A lysine flanked by aromatic residues sits on a strand at the centre of this site, with helices to either side. The target is a bacterial GIY-YIG domain-containing protein, and the binder is an antibody Fv.

Target sequence: MAYTVYVLKDELKNTYTGYTSDLERRIWEHNNKITRSTRKGKNWKVVYTKEFEIKSEALKYEQFLKSGKGRELLKSWGVV

Starting design: VH: QVQLQETGGGLVQPGGSMKISCVTSGFTFSGTDISWVRQSPGKGLEWVAEIFLLPPISTTYYAPSVKGRFTVSRDDSQNMVYLQMNNLRAEDTGIYYCAQTIFANLGFQYWGQGTTVTVSS VL: DIVLTQTPLTLPVSPGQRATISCRASQSLSIFSLQYLNWYQQKPGQPPKLLVHAASKLASGVPARFSGSGSGTDFTLTIHPVEPEDFATYYCQQNGRSPQTFGGGTKLEIK

Predicted complex (target, then binder):
């Protein structure tokens, strides 16, 4: 069982960070306006993934990437 | 700037143990992976093990060829990553590099110079 | 394990010409649009040096004469024009599925 932490970017340069156990379904949901937080975005593309076997570690990493330091690192390395 | 330096290689007999180290510098921030990659004439480049550097996360990964025999660990206060190698075999002989990837899809951006491990009678 | 097959094993070229190196994966390296295929250069006595990540993105400081392309299972590294300092061994590497694996290498030789 794997939990994927992912980062999306849309064509308007918005970003979204999440985690999921089913990446394909989740990305489909984002691009079909089912998820409220990404509903206003357009053509969300996956720009980063990392898999974890342990859910709590995926959640901690997701929280890190949503922090100021995490966002700064994603930008500085050209992920977003 | 990121710098990596391996130490601790040498000669060891089959069945023996050895611990090699990677000193890291030029970053104070967690959220990266350090891998051990080895190279030999017979097997070329082979990924061995990986540790994610974001406390309190303890994620490690191992190649099947070393799982159960090798343990990767870290000491964040000294910026050290270790590879403990037990029950060594002749096929473990090679140059061992530590290499860093910033976010998995960027490849191994930084490499040390390598340390040689020779497993021979 | 994903096997990466590089062709050719040895590639003789003259400086100024084009070199094309192929890497074929036994399974797709795509996760959506992300291509988990990297290229490295290695000279004797040195560690590998990252040239290309995500199939086509040049690493910092790599000259524009290097380019990567491909998706899924078929990937190419192109060097044009080949310079004298480019004679080295080149490896592809996948990091999309554990264990991470490397190709067997392609030695670029002066013709």
């Amino acid at each position: 069982m794997a939990y994927t932490v992912y980062v999306l970017k849309d064509e308007l340069k918005n970003t979204y960070t999440g985690y999921t156990s089913d990446l394909e379904r989740r990305i489909w949901e984002h691009n079909n306006k089912i998820t409220r937080s990404t509903r206003k975005g357009k053509n969300w593309k996956v720009v980063y993934t990392k898999e974890f076997e342990i859910k709590s570690e995926a959640l901690k990493y997701e929280q890190f990437l949503k922090s100021g330091k995490g966002r700064e690192l994603l930008k500085s390395w050209g992920v977003v | 700037q990121v710098q990596l330096q391996e130490t601790g290689g040498g000669l060891v007999q089959p069945g023996g143990s050895m611990k090699i180290s990677c000193v890291t510098s030029g970053f104070t921030f967690s959220g990266t992976d350090i891998s051990w990659v080895r190279q030999s004439p017979g097997k070329g480049l082979e990924w061995v093990a990986e540790i994610f550097l974001l406390p309190p996360i303890s994620t490690t990964y191992y190649a099947p060829s070393v799982k159960g025999r090798f343990t990767v660990s870290r000491d964040d206060s000294q910026n050290m990553v270790y590879l403990q190698m037990n029950n060594l075999r002749a096929e473990d002989t090679g140059i061992y590099y530590c290499a860093q990837t910033i976010f998995a899809n960027l490849g191994f951006q930084y490499w040390g110079q390598g340390t040689t491990v020779t497993v021979s009678s | 394990d994903i096997v990466l097959t590089q062709t050719p094993l040895t590639l003789p070229v003259s400086p100024g010409q084009r070199a094309t190196i192929s890497c074929r994966a036994s399974q797709s390296l795509s996760i959506f649009s992300l291509q988990y295929l990297n290229w490295y250069q290695q000279k004797p006595g040195q560690p590998p040096k990252l040239l290309v990540h995500a199939a086509s993105k040049l690493a910092s400081g790599v000259p524009a004469r290097f380019s990567g392309s491909g998706s899924g299972t078929d990937f190419t590294l192109t060097i044009h024009p080949v310079e004298p300092e480019d004679f080295a061994t080149y490896y592809c590497q996948q990091n999309g599925r554990s264990p991470q694996t490397f190709g067997g290498g392609t030695k670029l030789e002066i013709k």

All structures and outcomes here are model predictions, not experimental findings. Numbering runs sequentially along each chain, without an antibody scheme. Binder residues carry VH or VL, and unprefixed residues belong to the target. Each mutant makes several replacements in the best design so far, so individual contributions can only be inferred.

## Mutant 1: VH 54 and 110, VL 34

VH Leu54→Met + VH Tyr110→Leu + VL Leu34→Asn changes residues lying against Tyr61 and Phe64, Trp77, and the Val46–Tyr48 strand, respectively. Predicted affinity is essentially unchanged, and the starting design stays. The methionine keeps both aromatic partners, and the asparagine hydrogen-bonds to the Val46 backbone, perhaps offsetting lost packing.

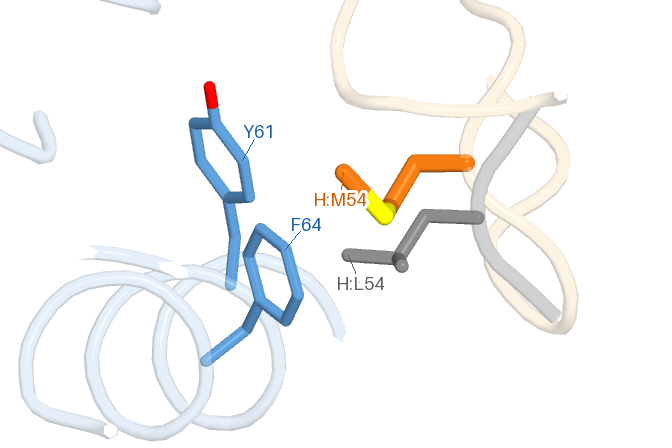
VH Leu54→Met beside Tyr61 and Phe64, with the old side chain gray, the new one orange and target residues blue. Dashes in these pictures mark polar contacts in a single prediction; the text counts only contacts that most of the models share.

## Mutant 2: VH 57, 103 and 105

The replacements are VH Ile57→Leu + VH Phe103→Ser + VH Asn105→Arg. The isoleucine touches Glu57, Lys60 and Tyr61; the phenylalanine fills a hydrophobic patch of Tyr48, Leu65, Leu73, Leu74, Trp77 and Val79; the asparagine bonds to the Val47 backbone. Predicted affinity decreases. Serine reaches only Tyr48, probably leaving the patch underfilled, and hydrogen bonds to Val47 and Glu57 disappear.

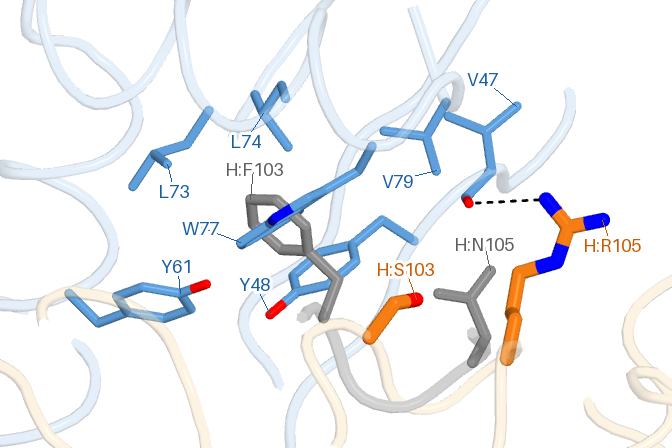
VH Phe103→Ser + VH Asn105→Arg near Val47, Tyr48 and Trp77.

## Mutant 3: VH 31 and 103, VL 33

VH Gly31→Met + VH Phe103→Val + VL Ser33→Ile alters the same phenylalanine, a glycine grazing Tyr61 and Phe64, and a serine grazing Val46. The mutant is predicted to bind more weakly. It cannot be placed reliably on the target, so contacts offer no explanation.

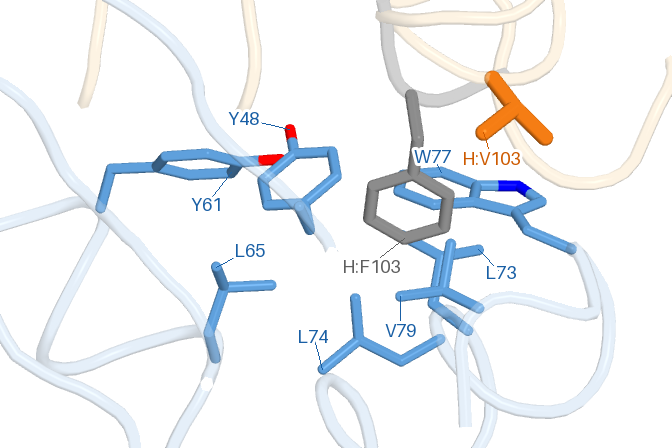
VH Phe103→Val with Tyr48, Leu73 and Trp77.

## Mutant 4: VH 56, VL 32 and 98

In VH Pro56→Gly + VL Phe32→Glu + VL Ser98→Tyr, the old proline rests on Lys60 and the phenylalanine on Leu23, Glu24, Ile27 and Val46, while the serine has no lasting partner. Predicted affinity is higher, and all three replacements are carried forward. The glycine backbone hydrogen-bonds to Lys60, possibly helped by added flexibility. The glutamate retains Leu23 and Val46, and the tyrosine just reaches Lys50.

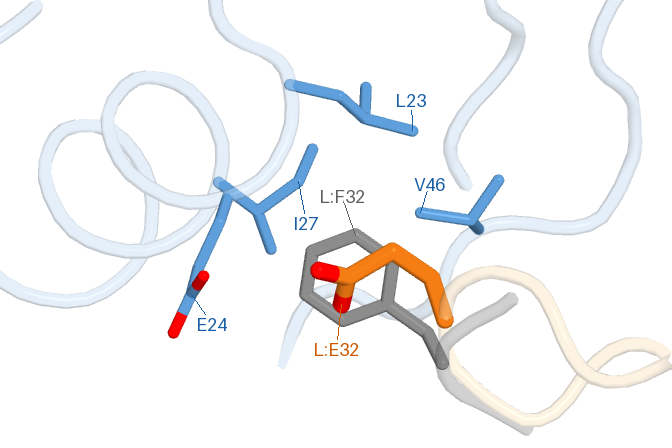
VL Phe32→Glu beside Leu23, Glu24, Ile27 and Val46.

## Mutant 5: VH 57, 103 and 104

VH Ile57→Leu + VH Phe103→Tyr + VH Ala104→Pro changes the isoleucine against Glu57 and Lys60, the phenylalanine in the hydrophobic patch, and an alanine brushing Tyr48. The modelled interface improves, making this the best design so far. The tyrosine keeps a ring against Tyr48, Trp77 and Val79 and adds a hydrogen bond to the Val47 backbone. The leucine keeps the isoleucine's partners, and proline may stiffen its loop. VL Tyr98 now hydrogen-bonds to Lys50, which could also contribute.

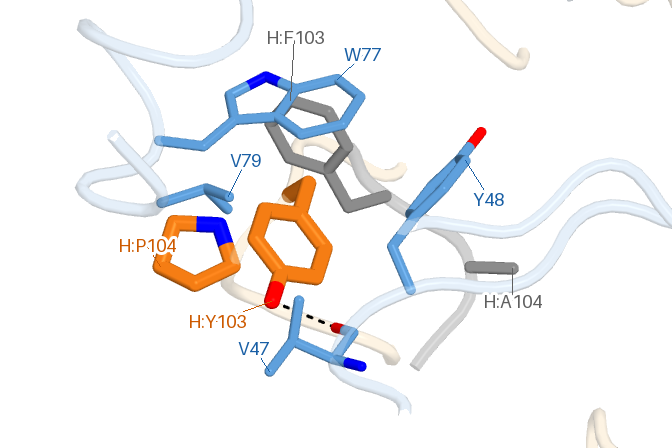
VH Phe103→Tyr + VH Ala104→Pro near Val47, Tyr48 and Trp77, with the old binder superimposed on the new pose.

## Mutant 6: VH 50, VL 98

VH Glu50→Arg + VL Tyr98→Leu replaces two partners of Lys50, one salt-bridged and the other hydrogen-bonded. The result is a large predicted loss. Both new residues bond to Glu51, but arginine puts a positive charge beside Lys50, likely turning attraction into repulsion.

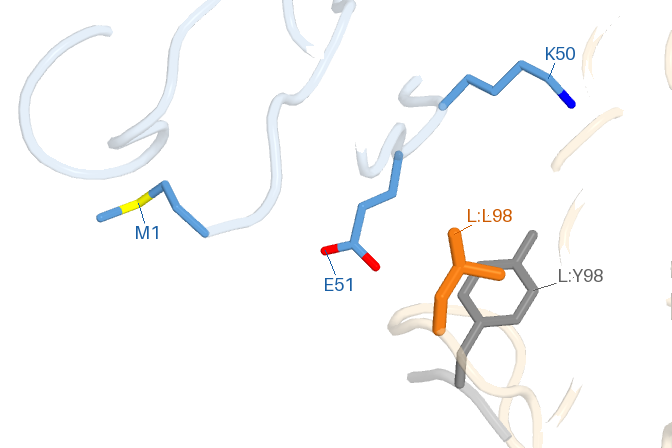
VL Tyr98→Leu with Met1, Lys50 and Glu51.

## Mutant 7: VH 103, VL 31 and 36

VH Tyr103→Leu + VL Ile31→Leu + VL Tyr36→Arg changes the ring beside Trp77, a light contact with Leu23, Thr49 and Glu51, and a hydrogen bond to Thr49. Predicted affinity is lower. The binder shifts, with VH Leu103 against Tyr48, Leu73 and Leu74. The Thr49 bond and the salt bridge from VH Asp33 to Lys50 vanish, plausibly outweighing the new packing.

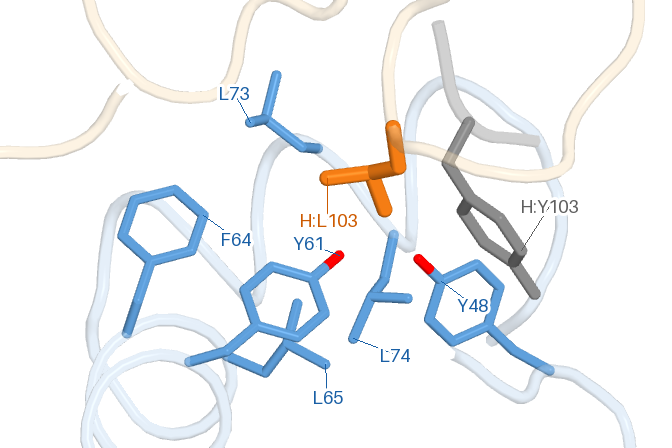
VH Tyr103→Leu near Tyr48, Leu73 and Leu74, with the old binder superimposed on the new pose.

## Mutant 8: VH 33, VL 36

In VH Asp33→Pro + VL Tyr36→Phe, the original residues bond to Lys50 and Thr49, respectively. Predicted affinity decreases sharply. Proline has no charge for the salt bridge and phenylalanine no hydroxyl for the hydrogen bond, suggesting that one or both polar links matter.

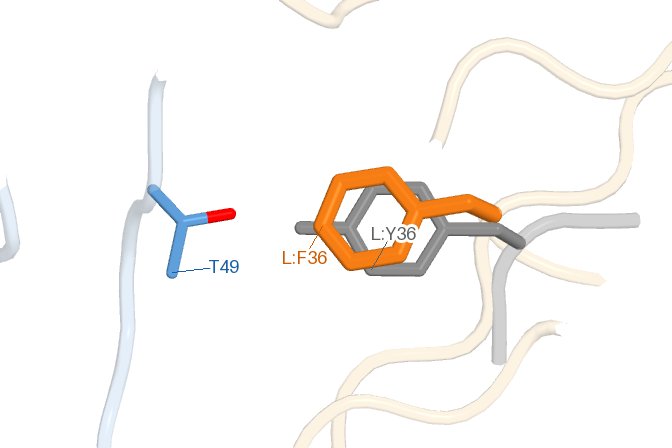
VL Tyr36→Phe beside Thr49.

## Mutant 9: VL 34 and 98

VL Leu34→Thr + VL Tyr98→His exchanges a leucine now skimming Val46–Tyr48 and the tyrosine touching Met1 and Lys50. This mutant is predicted to bind much more weakly. Neither new side chain holds a stable contact, perhaps because both are shorter.

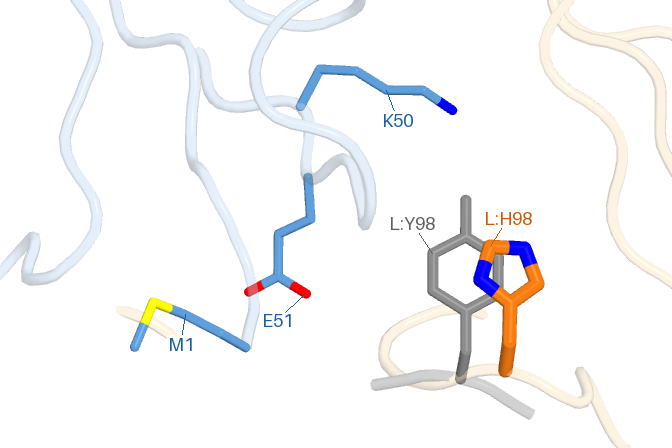
VL Tyr98→His with Met1, Lys50 and Glu51.

## Mutant 10: VH 103, VL 34 and 98

VH Tyr103→Phe + VL Leu34→Ile + VL Tyr98→Ser changes that same leucine and returns the tyrosines bonded to Val47 and Lys50 to their starting identities. The modelled interface deteriorates greatly. Phenylalanine preserves the packing without the hydrogen bond, isoleucine meets Val46, and serine reaches neither Met1 nor Lys50. The missing tyrosine contacts are a likely cause.

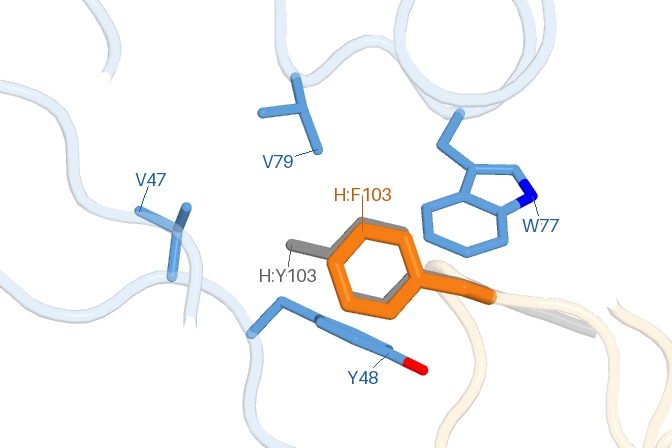
VH Tyr103→Phe among Val47, Tyr48, Trp77 and Val79.

## Mutant 11: VH 30, VL 33 and 36

VH Ser30→Asn + VL Ser33→Ala + VL Tyr36→Glu replaces serines grazing Phe64 and Val46, and the tyrosine bonded to Thr49. Predicted affinity is much lower. Glutamate still bonds to Thr49, so the contacts do not readily explain this. Burying a charge where a ring stood may be costly.

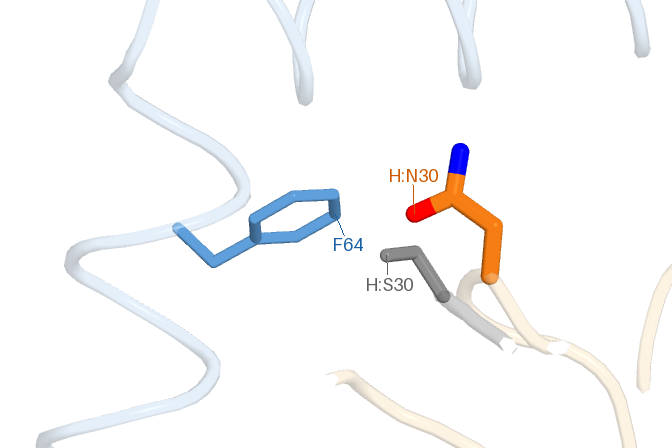
VH Ser30→Asn beside Phe64.

## Mutant 12: VH 33 and 57, VL 34

VH Asp33→Lys + VH Leu57→Lys + VL Leu34→Phe alters a salt bridge to Lys50, packing against Glu57 and Lys60, and a glancing contact with Val46–Tyr48. A large predicted loss follows. The binder sits differently, with the new residues meeting Glu24, Thr49 and Arg25, respectively. Reversing a charge next to Lys50 probably disfavors the original arrangement.

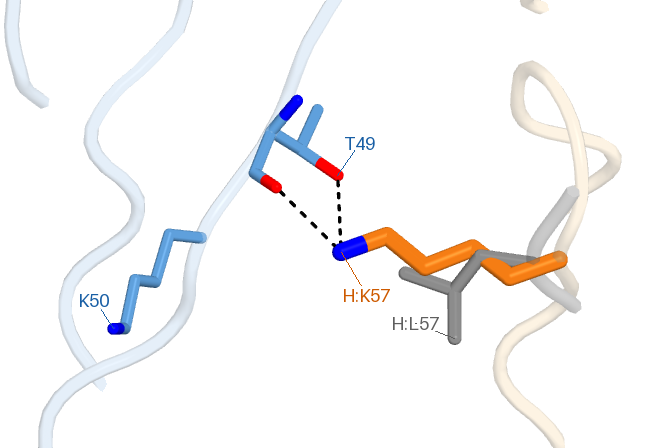
VH Leu57→Lys near Thr49 and Lys50, with the old binder superimposed on the new pose.

## Mutant 13: VH 30 and 104, VL 32

In VH Ser30→Asp + VH Pro104→Gly + VL Glu32→Phe, the old serine brushes Phe64, the proline brushes Trp77, and the glutamate lies against Leu23, Ile27 and Val46. Predicted affinity decreases. Packing is mostly kept or extended, leaving the cause unclear, although glycine may loosen a loop that proline held steady.

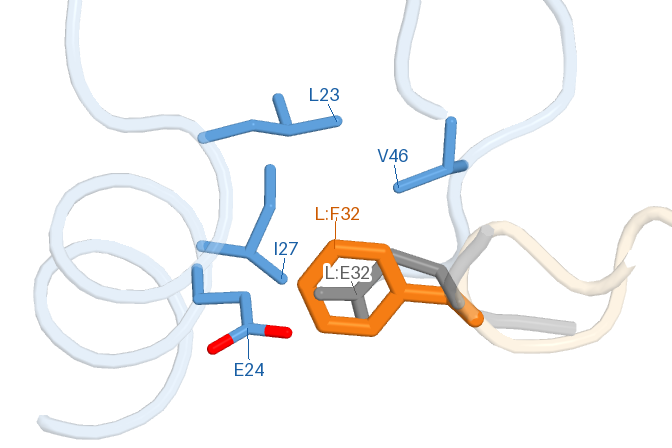
VL Glu32→Phe beside Leu23, Glu24, Ile27 and Val46.

## Mutant 14: VH 59, VL 31 and 98

VH Thr59→Phe + VL Ile31→His + VL Tyr98→Trp changes a threonine touching Phe52 and bonded to Glu57, an isoleucine near Leu23, and the tyrosine bonded to Lys50. The mutant is predicted to bind more weakly. All three rings find packing partners, but both hydrogen bonds disappear, suggesting that bulk does not compensate.

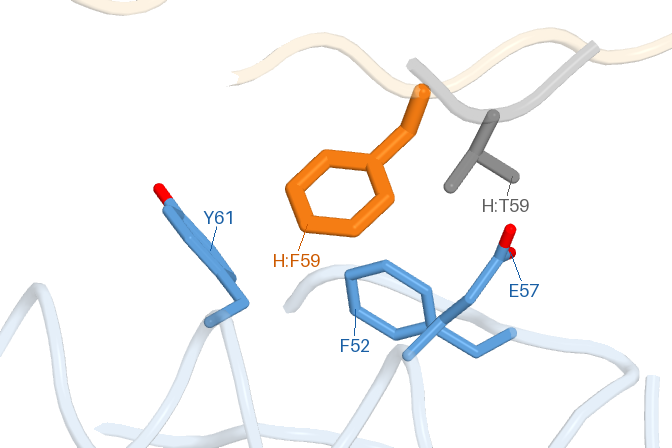
VH Thr59→Phe with Phe52, Glu57 and Tyr61.

## Mutant 15: VH 54 and 106

VH Leu54→Ala + VH Leu106→Ser changes one leucine lying against Tyr61 and Phe64 and another that now has no stable target contact. Predicted affinity increases, and this becomes the best design so far. Alanine only grazes Tyr61, but VH Leu57 moves onto Phe52 and Tyr61, and the VH Pro104 backbone bonds to Tyr48. Smaller side chains may let their neighbors settle closer.

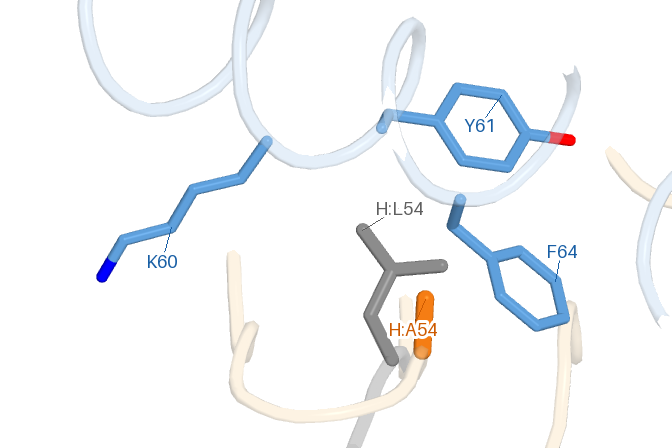
VH Leu54→Ala beside Lys60, Tyr61 and Phe64.

## Mutant 16: VH 50 and 52, VL 36

VH Glu50→Gln + VH Phe52→Leu + VL Tyr36→Arg replaces an acid paired with Lys50, a ring against Lys50, Phe52 and Tyr61, and the tyrosine bonded to Thr49. The modelled interface deteriorates. Leucine and arginine keep their predecessors' partners, but neutral glutamine forms no salt bridge. That, with reduced packing by VH Tyr103, may account for the result.

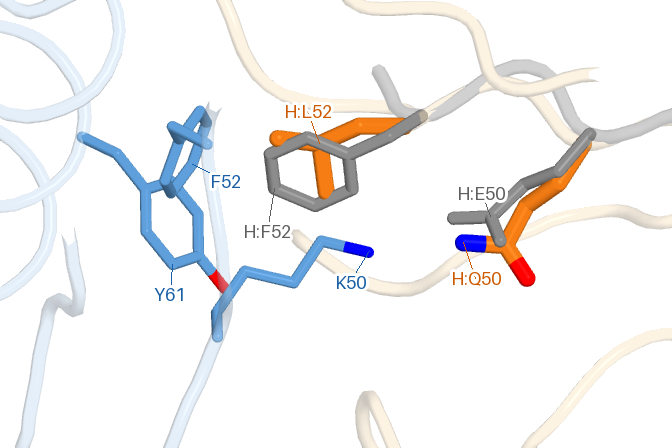
VH Phe52→Leu + VH Glu50→Gln near target Lys50, Phe52 and Tyr61.

## Mutant 17: VH 31, 52 and 103

VH Gly31→Arg + VH Phe52→His + VH Tyr103→Leu changes a glycine now brushing Trp77, the ring beside Lys50, and the ring against Tyr48, Trp77 and Val79. Predicted affinity is far lower. No dependable model of the complex emerges, so blaming lost aromatic packing remains conjecture.

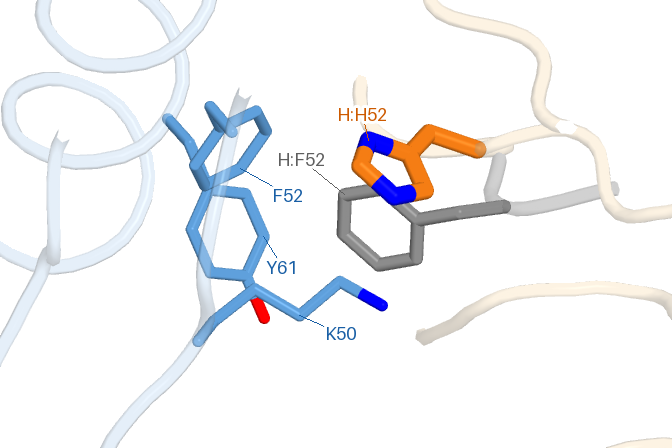
VH Phe52→His with target Lys50, Phe52 and Tyr61.

## The resulting design

Mutant 15 is the best overall and is predicted to bind much more tightly than the starting design. It carries VH Leu54→Ala + VH Pro56→Gly + VH Ile57→Leu + VH Phe103→Tyr + VH Ala104→Pro + VH Leu106→Ser + VL Phe32→Glu + VL Ser98→Tyr, and its interface is modelled with confidence.

Final design: VH: QVQLQETGGGLVQPGGSMKISCVTSGFTFSGTDISWVRQSPGKGLEWVAEIFLAPGLSTTYYAPSVKGRFTVSRDDSQNMVYLQMNNLRAEDTGIYYCAQTIYPNSGFQYWGQGTTVTVSS VL: DIVLTQTPLTLPVSPGQRATISCRASQSLSIESLQYLNWYQQKPGQPPKLLVHAASKLASGVPARFSGSGSGTDFTLTIHPVEPEDFATYYCQQNGRYPQTFGGGTKLEIK

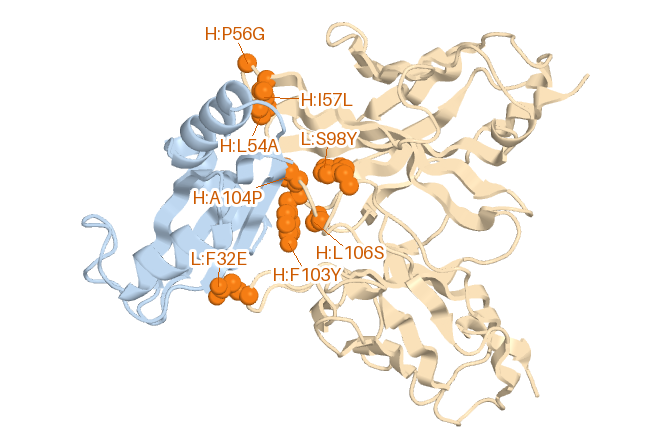
The whole final complex, with the target pale blue, the binder pale orange and side chains differing from the start as orange spheres.

## What this target wants

The predictions favor surrounding Lys50 with acids at VH 33 and VH 50, a phenylalanine at VH 52 and a hydrogen-bonding tyrosine at VL 98. They also favor an aromatic ring, preferably tyrosine, at VH 103 against Tyr48, Trp77 and Val79. Tyrosine at VL 36 suits Thr49, and threonine at VH 59 suits Glu57. Small residues at VH 54, 56 and 106, leucine at VH 57 and proline at VH 104 accompany predicted gains, though none is tested alone.

The predictions argue against positive charge facing Lys50, a small or aliphatic side chain at VH 103, and giving up the hydroxyl-bearing residues at VH 59, VL 36 and VL 98 for packing alone.